# Side-chain swaps in a minibinder against a clostridial protein

The surface covered by the binder had two main patches, each built from a helix and nearby loops. One presented phenylalanines, an asparagine and several charged side chains, and the other was rich in small polar residues and exposed backbone. The target was a large polyvalent protein associated domain-containing protein from Clostridia, and the binder was a helical minibinder of 92 residues.

Target sequence: MKIKIYQISTEKDKRNLLFMGFEFTQRHGGVDPTEYELVFEGEVEAKHLETVYYIFNTSSEMPAGYRGRSLSVSDVVVTEDGAFFCDSFGFTKLLEEFNVREGV

Starting binder sequence: SSKEAFKEAKKIFKKARKEGATEEEIHEVIISIENPQAKLMLRIIIAAYNMSAKMGDELIEYLAKLEFKNLKDILQAYSDFKRPYMKRLLAQ

The predicted pose of the binder on its target:
């Protein structure tokens, strides 16, 4: 499947939500794409998000072009089907648009 | 130094755990930390403990052996610790 992976930037994490779960994030103002940065864009041999999590958490080497930490709680995975928040217990589909603007 | 940041993070975590701090109380403590390395180390310690107490204990021992120049190196160390740990965990 074709995916993009976004992670909260430590410099942009004004609300201190890095590694916090979805319900906690929603209580504290929701997912804010401006706090995120793109760390991977590419195709992976996966049919389900659980396989994506396995790949990016068990590989001895990250796939080519990966620029972030292992896929963790608070990360967002974007597929053709939408944007999915990596929660403590699986993935939660985001109902709002998740668009990260590239900086200048 | 990163050793001082680690000692601060560990002390805060142990106190919060002993007192049974809620997720909201821990978050307020995280916000109040001025040292960015201590803040990040506390964040990854908590994340590891949310997976399991064993993972959290092992992460603390792992961090105790290292020194870091910046936040990126701390995140890389957590990633390097987590991947082999998760491989063992998911193989069970």

All structures and changes in binding came from computation, not measurement. Each swap was made in the binder and judged against the baseline, the best design at that point.

## Trial 1: p.Arg83His

Binder Arg83, in helix 5, lay against target Asn57 and hydrogen-bonded to the Ser59 backbone. The predicted affinity of p.Arg83His came out about even with the baseline, which was retained. Histidine kept both interactions, bonded to the target Phe56 backbone and reached Thr58, Met62 and Ser70. These extra contacts brought no evident benefit.

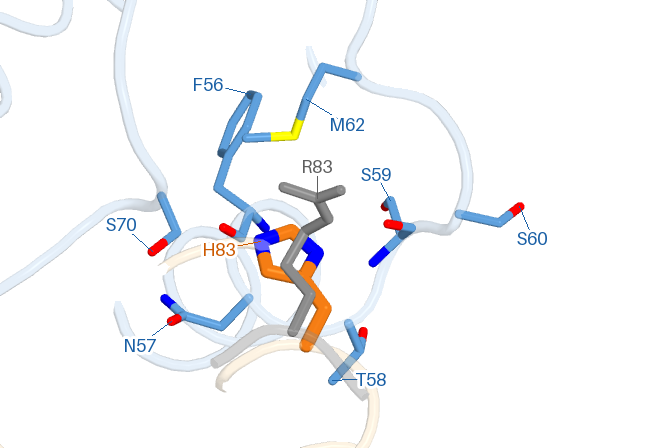
Binder p.Arg83His (old side chain gray, new orange), with target residues in blue, including Phe56, Asn57 and Ser59. Dashes in these pictures mark polar contacts in a single prediction; only those that persist from model to model count as bonds in the text.

## Trial 2: p.Lys39Gln

Binder Lys39, in helix 3, hydrogen-bonded to target Asn16. The swap seemed to hurt predicted binding and was dropped. Glutamine only grazed Asn16, and binder His27 and Ile30 no longer nestled against that residue. Lysine's longer reach may have helped organize this cluster.

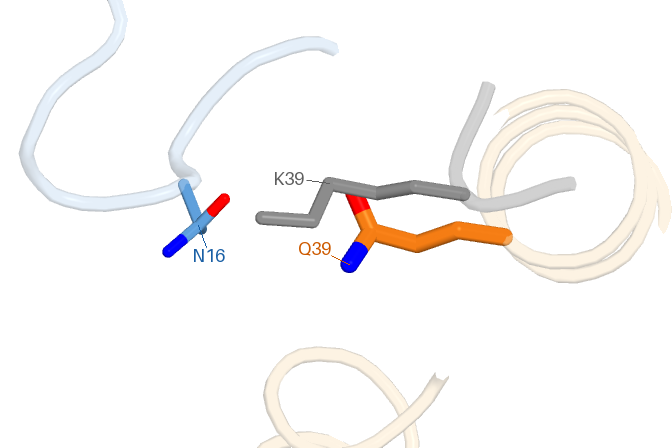
Binder p.Lys39Gln beside target Asn16.

## Trial 3: p.Leu75Arg

Binder Leu75, in helix 5, rested against target Phe19. The change was predicted to hurt binding greatly, so leucine stayed. No reliable pose emerged from which to read new contacts, though a charged group would plausibly suit this hydrophobic site poorly.

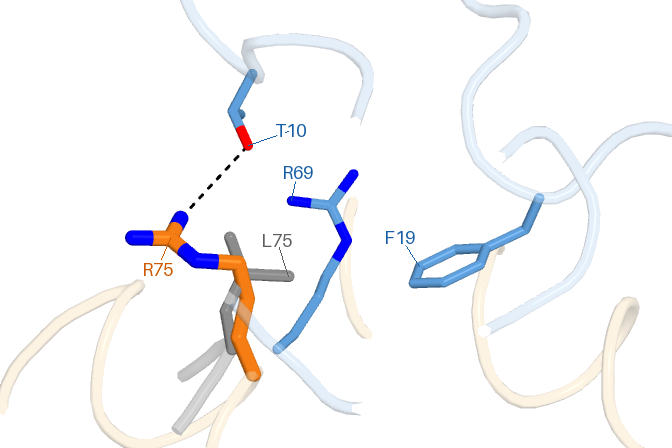
Binder p.Leu75Arg with target Thr10, Phe19 and Arg69.

## Trial 4: p.Glu24Leu

Binder Glu24, in helix 2, leaned on target Phe24, formed a salt bridge with Arg27 and hydrogen-bonded to His28. With p.Glu24Leu, the modelled association deteriorated sharply, and the baseline stood. Leucine merely brushed target Phe24 and His28. Losing the carboxylate's polar interactions was the likely cost.

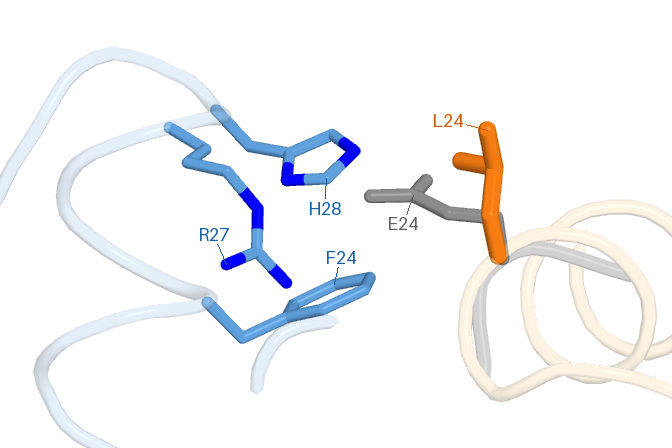
Binder p.Glu24Leu with target Phe24, Arg27 and His28.

## Trial 5: p.Glu24Arg

This swap reversed the charge of binder Glu24, the partner of target Phe24, Arg27 and His28. The variant's computed affinity fell far behind the baseline, and it was discarded. Arginine found no stable contact with the target, whose own Arg27 probably repelled it.

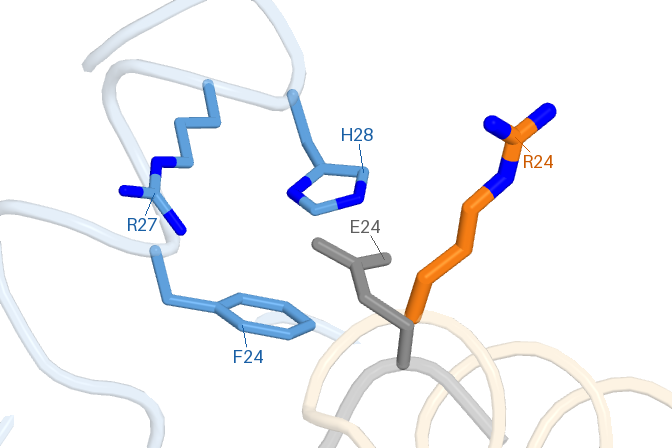
Binder p.Glu24Arg with target Phe24, Arg27 and His28.

## Trial 6: p.Lys82Glu

Binder Lys82, in helix 5, hydrogen-bonded to target Asn57, Ser72 and the Leu71 backbone. The swap appeared very harmful to predicted binding and was rejected. Glutamate kept only the Ser72 bond, and binder Lys39 lost its bond to target Asn16. The site probably favored a hydrogen-bond donor, a role that a carboxylate cannot fill.

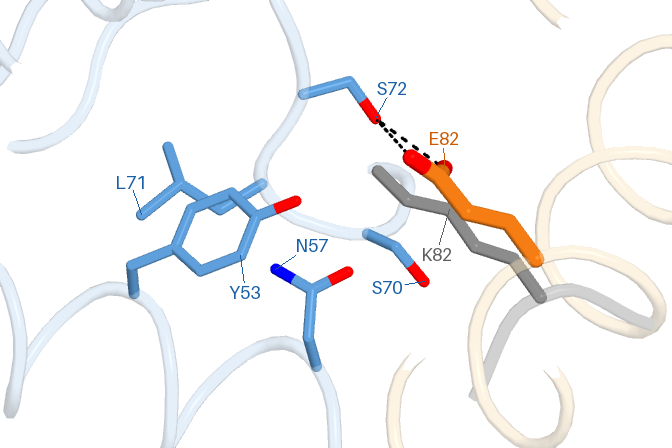
Binder p.Lys82Glu with target Asn57, Leu71 and Ser72.

## Trial 7: p.Ile44Phe

Binder Ile44, in helix 3, sat against target Phe19. The change greatly weakened computed binding and was not kept. The new ring still met Phe19, but binder Leu75 no longer did. The added bulk may have crowded the hydrophobic cluster.

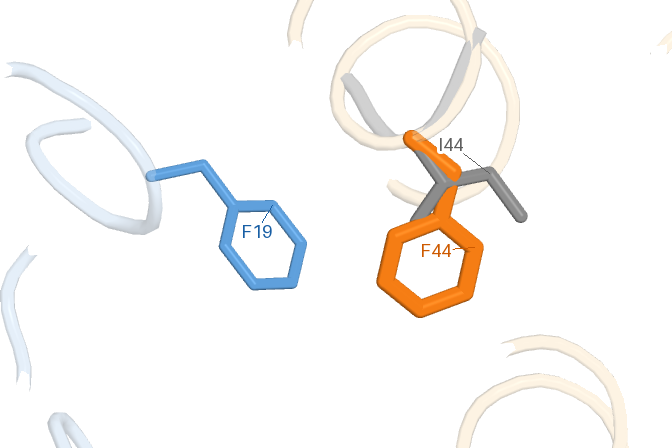
Binder p.Ile44Phe beside target Phe19.

## Trial 8: p.His27Ala

Binder His27, in helix 2, hydrogen-bonded to the backbone of target Arg15 and Asn16 and lay against Asn16 and Phe24. With p.His27Ala, the predicted association worsened severely, so histidine remained. Alanine touched only target Phe24, and binder Glu23, Glu24 and Ile30 also lost interactions. New contacts elsewhere apparently could not replace the ring's hold on the target loop.

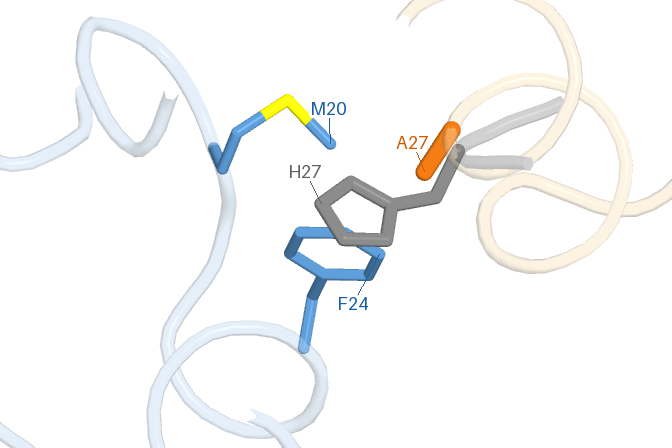
Binder p.His27Ala with target Met20 and Phe24, the old binder superimposed on the new pose.

## Trial 9: p.Lys87Arg

Binder Lys87, in helix 5, touched target Thr58. The predicted affinity of p.Lys87Arg came out ahead, and this variant became the baseline. Arginine kept that contact, hydrogen-bonded to the Thr58 backbone and reached target Ser60, while binder Arg83 met target Ser70. The broader guanidinium group probably engaged more of this polar surface without altering the charge.

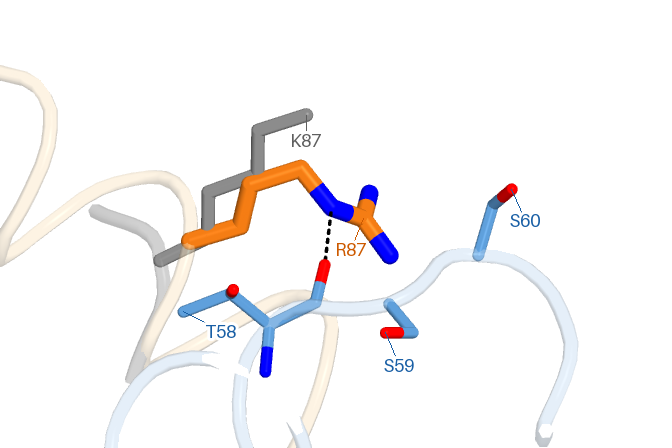
Binder p.Lys87Arg with target Thr58, Ser59 and Ser60.

## Trial 10: p.Glu24Phe

An aromatic residue replaced binder Glu24, which had engaged target Phe24, Arg27 and His28. The swap seemed to damage modelled binding badly and was set aside. The ring only skimmed target Phe24 and His28. As with leucine and arginine, the missing salt bridge and hydrogen bond offered the simplest explanation.

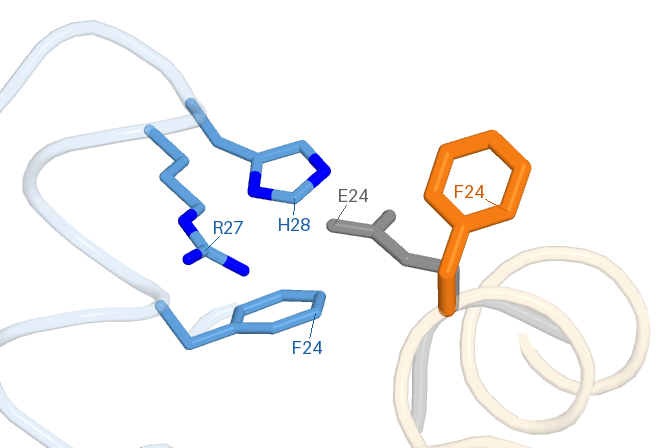
Binder p.Glu24Phe with target Phe24, Arg27 and His28.

## Trial 11: p.Lys82Ile

A branched hydrophobic residue replaced binder Lys82, which had bonded to target Asn57, Leu71 and Ser72. The change was predicted to impair binding severely, and lysine stayed. Isoleucine rested against Asn57 without hydrogen bonds, and binder Ser79, Arg83 and Arg87 lost contacts. This again suggested a need for lysine's amino group.

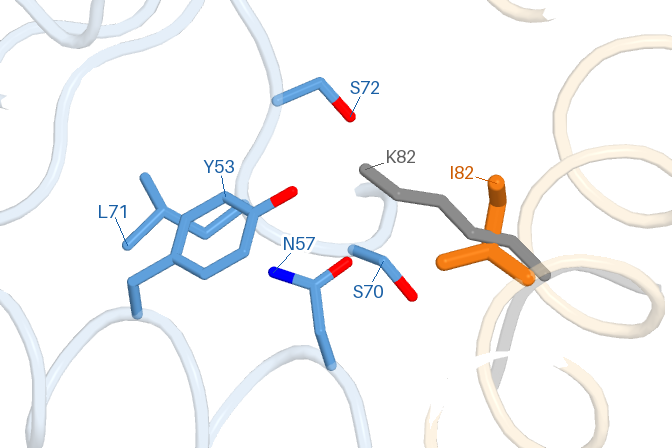
Binder p.Lys82Ile with target Asn57, Leu71 and Ser72.

## Trial 12: p.Lys82Glu

Binder Lys82, still bonded to target Asn57, Leu71 and Ser72, was again swapped for glutamate, now with binder Arg87 present. The computed association deteriorated steeply, leaving the baseline unchanged. As before, glutamate held only Ser72, and the bond from binder Lys39 to target Asn16 disappeared. Arg87 apparently could not compensate for the missing donor.

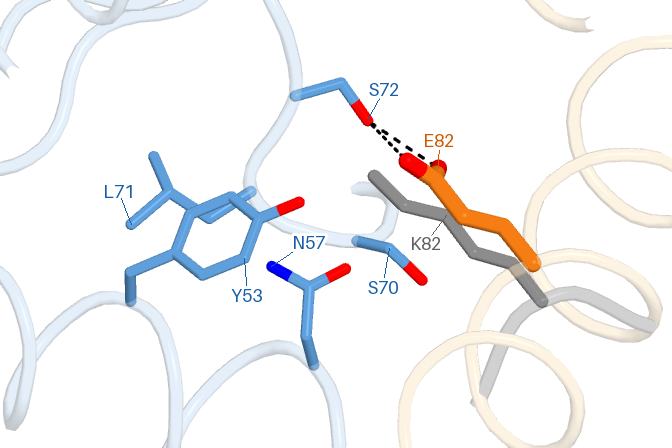
Binder p.Lys82Glu with target Tyr53, Asn57, Ser70, Leu71 and Ser72.

## Trial 13: p.Arg87Thr

Binder Arg87 hydrogen-bonded to the target Thr58 backbone and lay along Thr58 and Ser60. The expected affinity of p.Arg87Thr trailed the baseline, so arginine was kept. Threonine preserved the bond but lost the packing, suggesting that arginine's length mattered as well as its polarity.

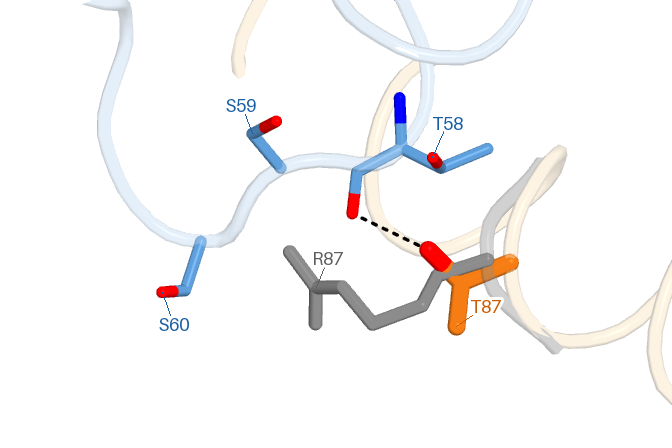
Binder p.Arg87Thr with target Thr58, Ser59 and Ser60.

## Trial 14: p.Ile30Asp

Binder Ile30, in helix 2, abutted target Asn16. The swap appeared to hurt predicted binding greatly and was dropped. Aspartate kept the contact and added a hydrogen bond to Asn16, but binder Lys39 lost its own, and binder Glu24 and His27 lost packing. The new charge may have disrupted the surrounding network.

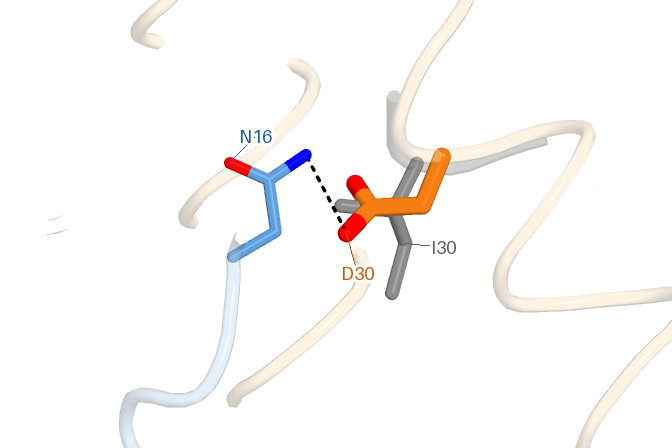
Binder p.Ile30Asp beside target Asn16.

## Trial 15: p.Arg43Gln

Binder Arg43, in helix 3, formed a salt bridge with target Asp13 and lay against Asn16 and Leu18, hydrogen-bonding to their backbone. The change helped predicted binding and was carried into the baseline. Glutamine made only glancing contact with those residues and target Phe19. Binder Lys39 settled against target Asn16, while binder Leu75 left Phe19. The contacts did not readily explain the gain, although glutamine may have been cheaper to bury than a charged side chain.

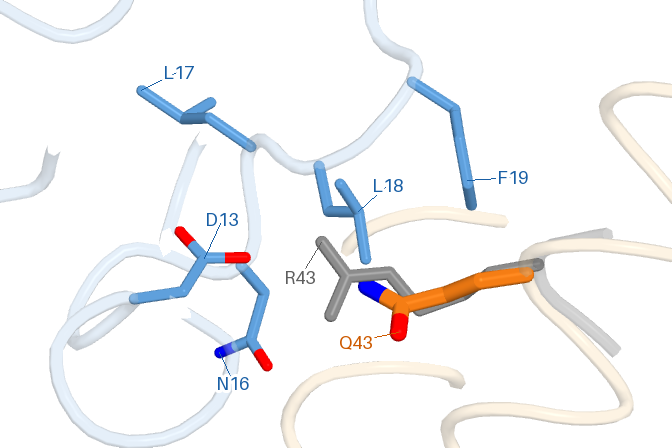
Binder p.Arg43Gln with target Asp13, Asn16, Leu18 and Phe19.

## Trial 16: p.Met86Asn

Binder Met86, in helix 5, rested on target Asn57. With p.Met86Asn, the modelled association weakened, and methionine was retained. Asparagine traded that packing for a hydrogen bond to Asn57. Despite added contacts elsewhere, methionine's nonpolar cover was apparently worth more.

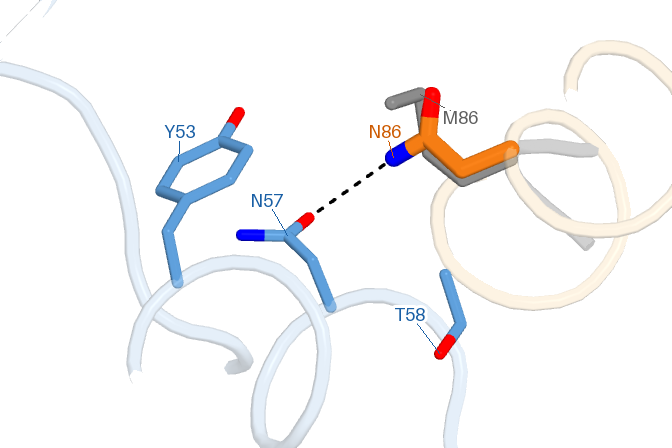
Binder p.Met86Asn with target Tyr53, Asn57 and Thr58.

## The final design and the target's preferences

The best design overall carried p.Lys87Arg and p.Arg43Gln. It was predicted to bind far better than the starting design, with a confidently modelled interface.

Final binder sequence: SSKEAFKEAKKIFKKARKEGATEEEIHEVIISIENPQAKLMLQIIIAAYNMSAKMGDELIEYLAKLEFKNLKDILQAYSDFKRPYMRRLLAQ

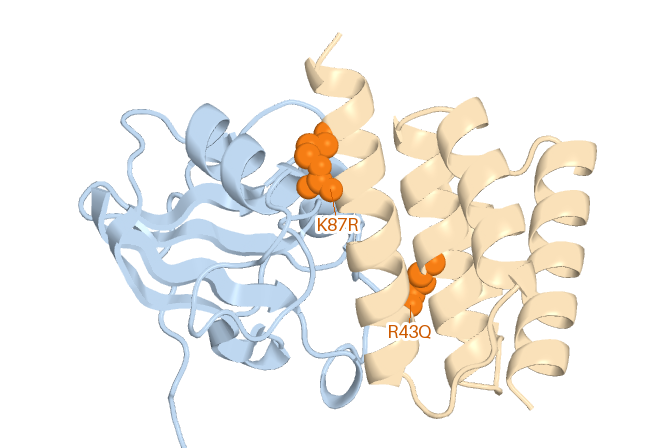
The whole final complex, with the target pale blue, the binder pale orange and the side chains from p.Arg43Gln and p.Lys87Arg as orange spheres.

On the phenylalanine-bearing patch, the predictions favored an acidic binder Glu24 facing target Arg27 and His28. Around target Asn16, they favored binder His27 for backbone bonding, nonpolar Ile30, the long donor Lys39, and glutamine over arginine at position 43. Near target Phe19, the binder's aliphatic Ile44 and Leu75 were preferred to an aromatic and a charged replacement, respectively, although Leu75 no longer contacted it in the final model.

On the polar patch, the predictions favored long binder side chains: Lys82 donating hydrogen bonds to target Asn57, Leu71 and Ser72, Met86 covering target Asn57, and Arg87 reaching target Thr58 and Ser60. Binder position 83 tolerated either arginine or histidine. Overall, the predictions argued against removing or reversing the charge at binder positions 24 and 82, shrinking His27, or replacing the nonpolar side chains at 30 and 86 to gain a hydrogen bond.